The target, a SnoaL-like domain-containing protein: MSGKVPAARQELITGFYAAFNRRDLDALLGALTADVVWPDGSKGGSLSGTDEVRDHWTRQWAQSNPSFVPTGFRPEKDGRVAVLVRQVVKDKAGATLSEGQVIHVYRFAEDLVSEMEIREI

The starting nanobody, numbered sequentially like the target rather than by an antibody scheme: EVQLLESGGGEVQPGGSLRLSCAASGFAVSKNPMHWYRQAPGKQREWVSTIYPNGSTYYASSVKGRFTISRDNAKNTLYLQMSSLRAEDTAVYYCAKVKKLTPWGDVDFYWGQGTLVTVKP

A model of the two together, with the target as the first chain:
Amino acid sequence: MSGKVPAARQELITGFYAAFNRRDLDALLGALTADVVWPDGSKGGSLSGTDEVRDHWTRQWAQSNPSFVPTGFRPEKDGRVAVLVRQVVKDKAGATLSEGQVIHVYRFAEDLVSEMEIREI
Amino acid sequence: EVQLLESGGGEVQPGGSLRLSCAASGFAVSKNPMHWYRQAPGKQREWVSTIYPNGSTYYASSVKGRFTISRDNAKNTLYLQMSSLRAEDTAVYYCAKVKKLTPWGDVDFYWGQGTLVTVKP
Repeated sequence: MSGKVPAARQELITGFYAAFNRRDLDALLGALTADVVWPDGSKGGSLSGTDEVRDHWTRQWAQSNPSFVPTGFRPEKDGRVAVLVRQVVKDKAGATLSEGQVIHVYRFAEDLVSEMEIREI
Repeated sequence: EVQLLESGGGEVQPGGSLRLSCAASGFAVSKNPMHWYRQAPGKQREWVSTIYPNGSTYYASSVKGRFTISRDNAKNTLYLQMSSLRAEDTAVYYCAKVKKLTPWGDVDFYWGQGTLVTVKP
């Protein structure tokens, strides 16, 4: 089961983080299935559908300045993709609140993200 | 227990001034970054200003030159002096302190109850 994530899939995911870092909502929402399941880290549940994810990211960006850089890709045995990510979070005034690594696990339907799960290292 | 209590809001004519206060308990304002945010009806909560422990201050471009953040460490109180007020400054104003970071780079804040500022048309 150990192998490589195809280069095209890696570029798709890298482009997703680039779109997030530039706040490109259209590109981000266009990469998700209509019924996407996304984590709601602040409430301990999940967001369902692109409208809830849009609202969540819009609120998040109004309150802080997160950014993500993928640093590694691994396939999961169930077809998901685990991404090692360097996360930097700044406040709106520009100070670093947090810097570290997390794992983002993506499920795809074709080339669209249908589910994401966050794992801590 | 962390608590934040805003006060000083009210109605004011365009061009007028108000001073907002935020009484803090459960932590020292002198040792923590302290923020003002505001939320106009139907809009996302937006950052206004930050003061850091070392005394440096930062402002959103929409309020720079008109608002001044300050603190009284002996009273454990944060202030926002607002001048040259405009209709677009009408909002509920909140003081805020970072509580914790959550997955996907969300920042969870302690918020006060808010104080309403209304700039008459």

The binder's CDR3 loop reached into a pocket lined by target Y17, F20, W38, W57 and F68. Its CDR2 met the target loop from D91 to A95, and framework residues lay against the helix bearing target Q63. All structures and outcomes here were computed rather than measured, and real binding may differ.

## Candidate 1: position 109

The change was F to Q at position 109 in CDR3, where phenylalanine grazed target Q63. Given this change, binding was expected to be about the same. Q109 hydrogen-bonded to target Q63, but contacts shifted elsewhere, perhaps offsetting any gain. The parent sequence was kept.

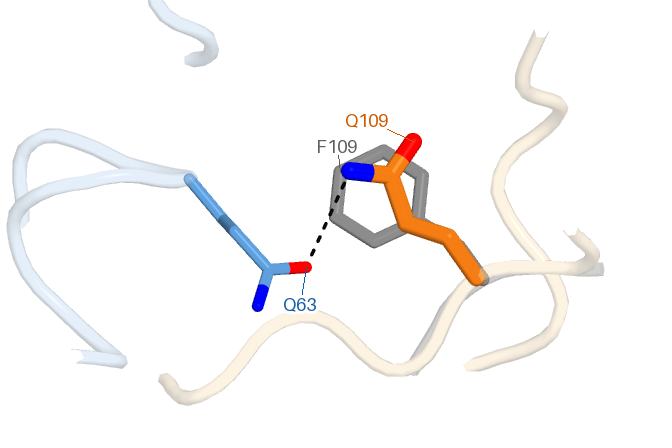
F to Q at position 109 beside target Q63, with the old side chain gray, the new one orange and target residues blue. Only one of the repeated predictions is pictured each time, with dashes for its possible hydrogen bonds; the text goes by what most predictions agree on, which may be fewer bonds.

## Candidate 2: position 52

In CDR2, Y to F at position 52 altered a residue that packed against target A93 and A95 and hydrogen-bonded to D91 and the A95 backbone. The variant was predicted to bind far worse and was dropped. It could not be placed reliably, suggesting that the tyrosine hydroxyl anchored CDR2.

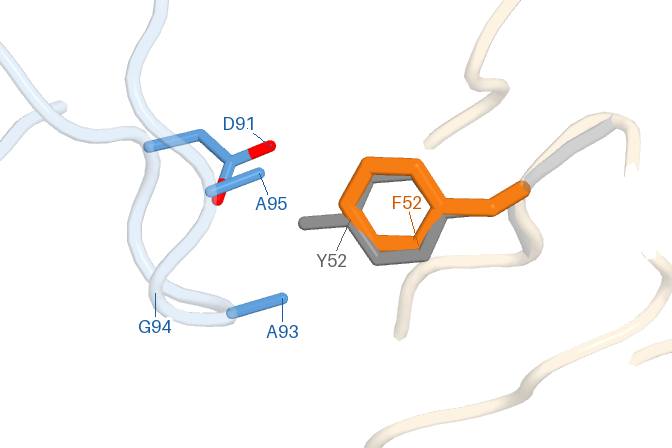
Y to F at position 52, overlaid on the parent pose near target D91, A93 and A95.

## Candidate 3: position 103

P to Y at position 103 replaced a CDR3 proline resting on target I118. This made for an essentially unchanged binder in the prediction, and proline stayed. Tyrosine touched the same residue, so its larger ring apparently added little.

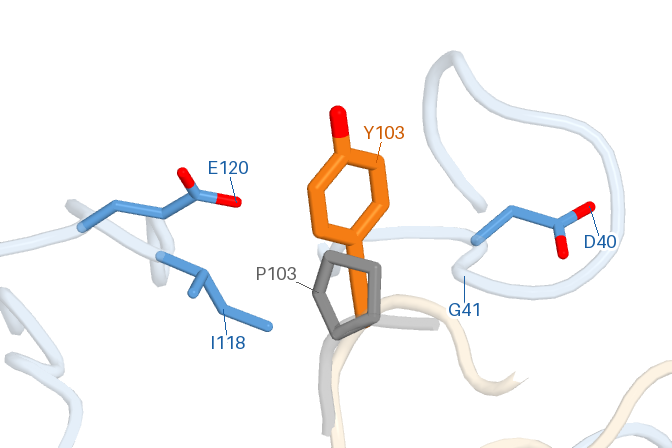
P to Y at position 103, with target D40, G41, I118 and E120.

## Candidate 4: position 101

L to V at position 101 shortened a CDR3 side chain lying on target strand residues V89, L97 and S98. With valine, modelled association seemed to improve, and this became the parent sequence. V101 kept the same partners, while binder P103 gained target E120 and binder W104 lost target W57. These contacts gave no clear explanation, though branching at the beta carbon may have steadied the loop.

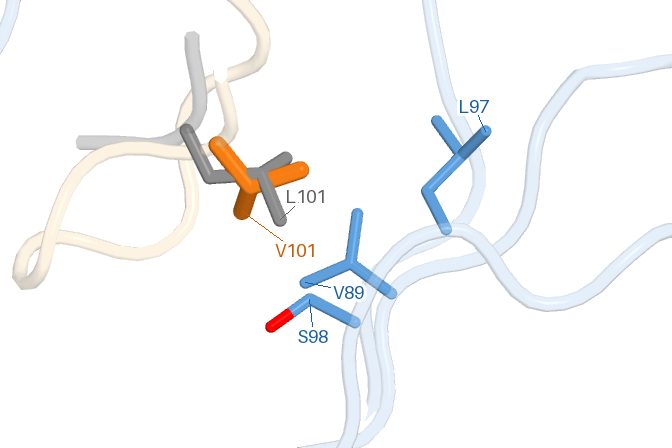
L to V at position 101, with target V89, L97 and S98.

## Candidate 5: position 101

V to I at position 101 enlarged the side chain facing target V89, L97 and S98. Expected binding was about the same, and valine was retained. Isoleucine, also beta-branched, met the same residues, suggesting room for its extra carbon but no benefit.

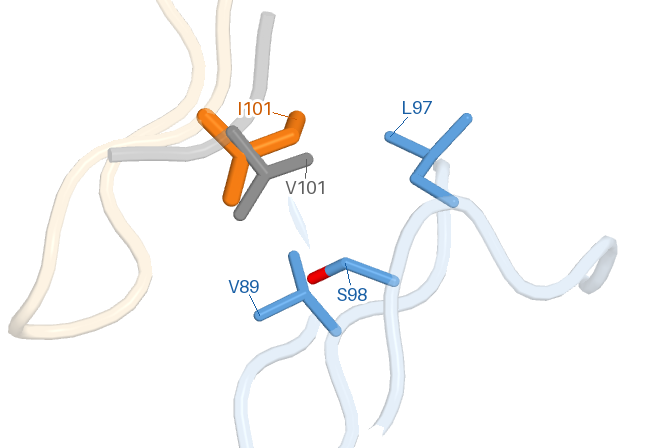
V to I at position 101, with target V89, L97 and S98.

## Candidate 6: position 101

V to T at position 101 introduced a hydroxyl where valine touched target V89, L97 and S98. The variant was predicted to bind much as before, so valine remained. Threonine preserved the packing and hydrogen-bonded to target S98. The shared beta-branched shape probably mattered more than polarity.

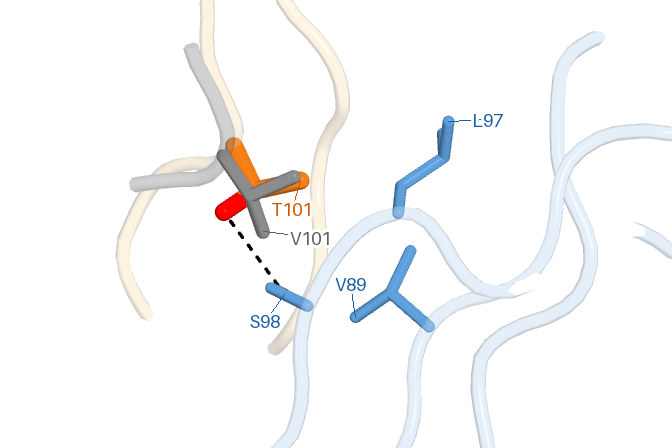
V to T at position 101, with target V89, L97 and S98.

## Candidate 7: positions 52 and 104

Y to I at position 52 accompanied W to Y at position 104 in CDR3. Y52 had bonded to target D91 and touched A93 and A95, while W104, in this parent's model, lay against target G41 and I118. The pair made for a worse predicted binder and was dropped. I52 had no consistent contact, whereas Y104 met target P39, G41 and I118. Loss of the CDR2 anchor was a plausible cause, but neither change was tested alone.

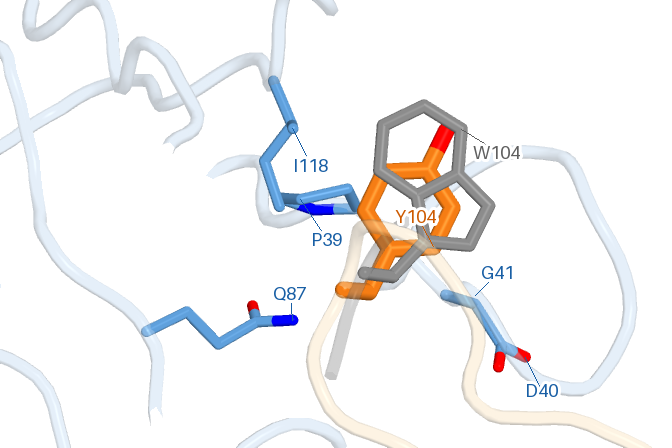
W to Y at position 104, with target P39, G41 and I118.

## Candidate 8: position 105

G to S at position 105 added a side chain to a CDR3 residue whose backbone hydrogen-bonded to target Q60. With serine, computed association improved, giving a new parent sequence. S105 kept that bond, packed against target F68 and hydrogen-bonded to target Q87, probably filling a small, partly polar space. Binder D106 also exchanged its bond to target Q60 for a salt bridge with R59.

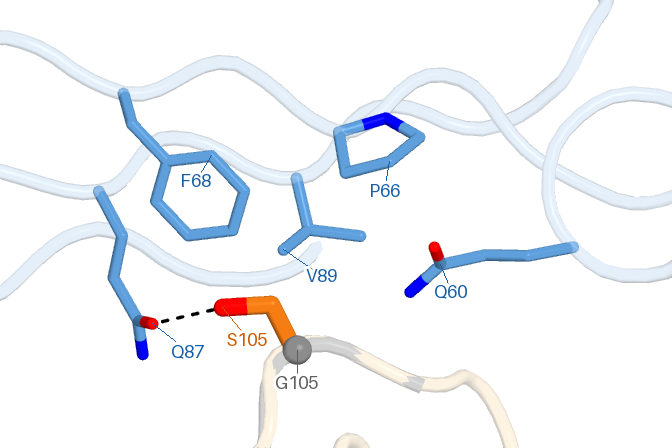
G to S at position 105, with target Q60, F68 and Q87.

## Candidate 9: positions 102 and 106

In CDR3, T to L at position 102 came with D to K at position 106. T102 had brushed target G41, and D106 had formed the salt bridge with target R59. Given both changes, binding was expected to improve, and both were carried forward. L102 remained marginal, while K106 hydrogen-bonded to the target D40 backbone and lay against H56. Binder W104 gained target Y17 and left G41. Lysine's reach may have helped seat the loop, although the two contributions were not separated.

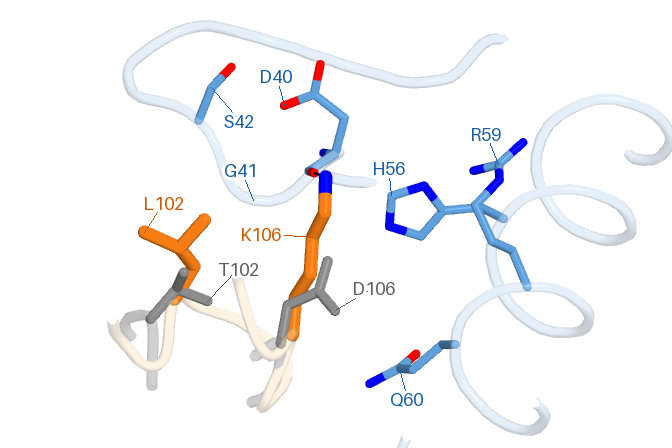
T to L at position 102 and D to K at position 106, with target D40, G41, H56 and R59.

## Candidate 10: position 58

Y to V at position 58 removed a CDR2 ring that rested on target A93. The variant was predicted to bind far worse, and tyrosine stayed. Valine still touched target A93, but binder Y52 lost its bond to the target A95 backbone, among other losses. The ring may have braced this part of the interface.

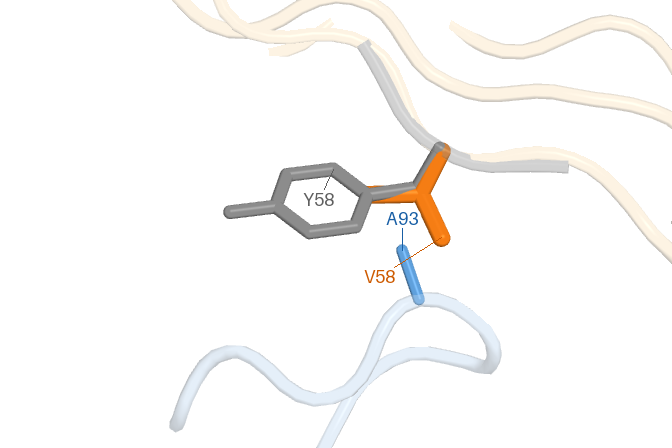
Y to V at position 58, with target A93.

## Candidate 11: position 50

T to Y at position 50 enlarged another CDR2 residue contacting target A93. This made for a much poorer predicted binder and was discarded. No dependable pose emerged, possibly because tyrosine was too bulky to fit against the target loop.

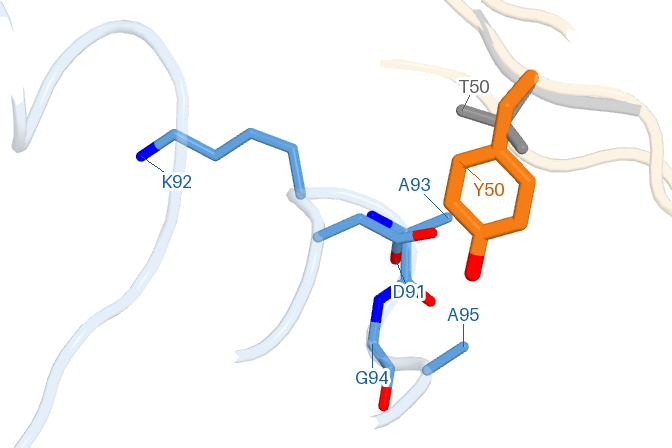
T to Y at position 50, overlaid on the parent pose near target D91 to A95.

## Candidate 12: positions 104 and 105

W to A at position 104 was paired with S to G at position 105. W104 had filled the aromatic pocket, and S105 had contacted target Q60, F68, Q87 and V89. With both changes, modelled association deteriorated, and neither was kept. A104 reached only target G41, and G105 made just a backbone bond to target Q87. An emptied pocket was a likely cause, but the cost could not be assigned to either change.

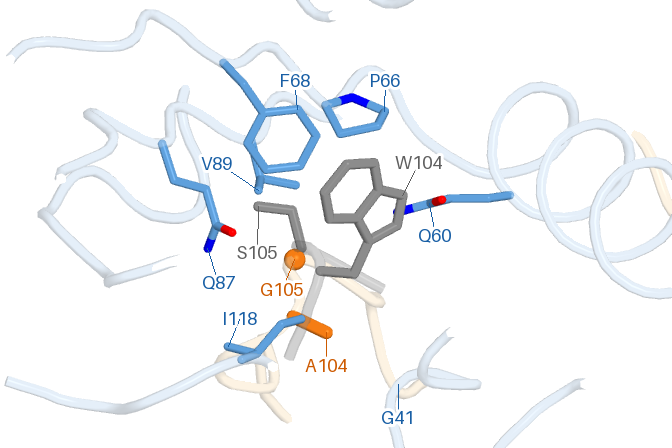
W to A at position 104 and S to G at position 105, with target G41, Q60, F68 and Q87.

## Candidate 13: position 105

S to G at position 105, alone, removed the side chain lying among target F68, Q87 and V89. Expected binding was greatly diminished, so serine remained. Glycine's backbone bonded to target Q60 and Q87, but the packing disappeared, which probably accounted for the loss. The contacts did not explain why the drop exceeded that of candidate 12.

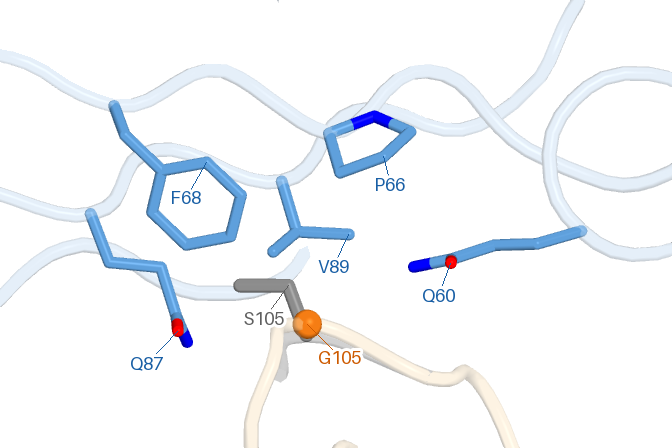
S to G at position 105, with target Q60, F68, Q87 and V89.

## Candidate 14: positions 52 and 98

Y to T at position 52 was combined with V to G at position 98. Y52 had bonded to target D91 and A95, and V98 in CDR3 had packed against target L97. The variant was predicted to bind far worse and was dropped. Its placement was uncertain, consistent with losing the CDR2 anchor, though removing valine may also have contributed.

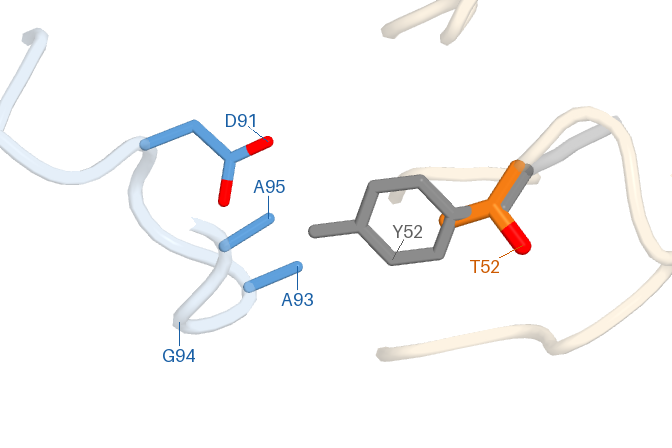
Y to T at position 52, overlaid on the parent pose near target D91, A93 and A95.

## Candidate 15: position 105

S to Q at position 105 lengthened the residue that bonded to target Q87 and touched F68 and V89. This made for a far worse binder in the prediction, and serine was retained. Glutamine reached target V88 and the S98 backbone but lost the Q87 hydrogen bond, while binder W104 lost target W57. Despite its new contacts, it probably crowded the site.

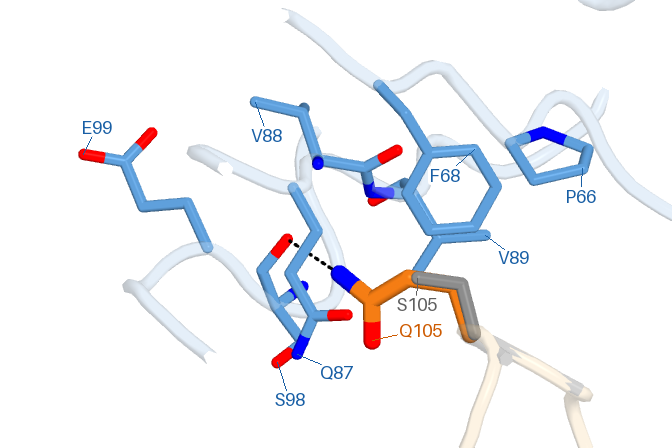
S to Q at position 105, with target F68, Q87, V88, V89 and S98.

## Candidate 16: positions 101 and 105

V to K at position 101 accompanied S to Q at position 105. V101 had rested on target V89 and S98, and S105 had contacted target Q60, F68, Q87 and V89. With the pair, computed association deteriorated sharply, and the parent sequence stood. No reliable pose was obtained. Glutamine alone had been costly, so lysine's effect remained unresolved.

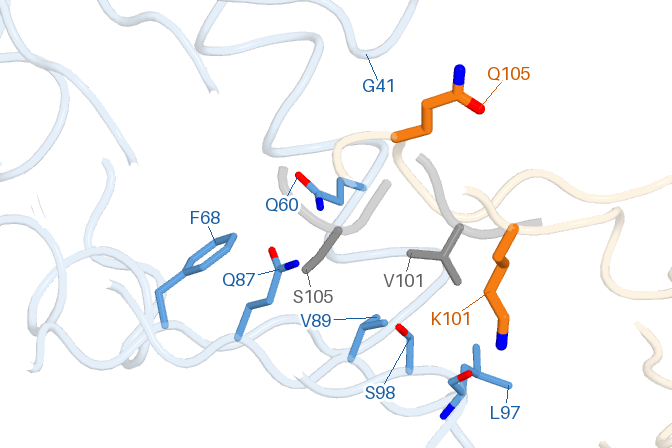
V to K at position 101 and S to Q at position 105, overlaid on the parent pose near target F68, Q87, V89 and S98.

## Final design and target preferences

The best design carried V101, L102, S105 and K106. Its interface was modelled with confidence, and it was predicted to bind far better than the starting nanobody.

Its sequence: EVQLLESGGGEVQPGGSLRLSCAASGFAVSKNPMHWYRQAPGKQREWVSTIYPNGSTYYASSVKGRFTISRDNAKNTLYLQMSSLRAEDTAVYYCAKVKKVLPWSKVDFYWGQGTLVTVKP

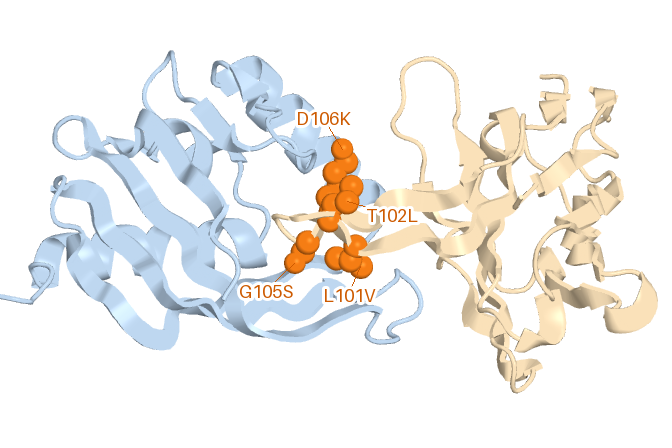
The final complex, with the target pale blue, the binder pale orange and side chains differing from the start as orange spheres.

Against the target's D91 to A95 loop, the predictions favored a hydrogen-bonding tyrosine at binder position 52, an aromatic ring at 58 and a compact threonine at 50. In CDR3, they favored a beta-branched residue at 101 and a small, polar serine at 105. W104 occupied the aromatic pocket, although it was never changed alone, and L102 and K106 were supported only as a pair. Positions 103 and 109 each tolerated the one alternative tried. The predictions argued against removing the hydroxyl at 52, trimming the ring at 58, adding bulk at 50, or giving 105 either no side chain or a long one.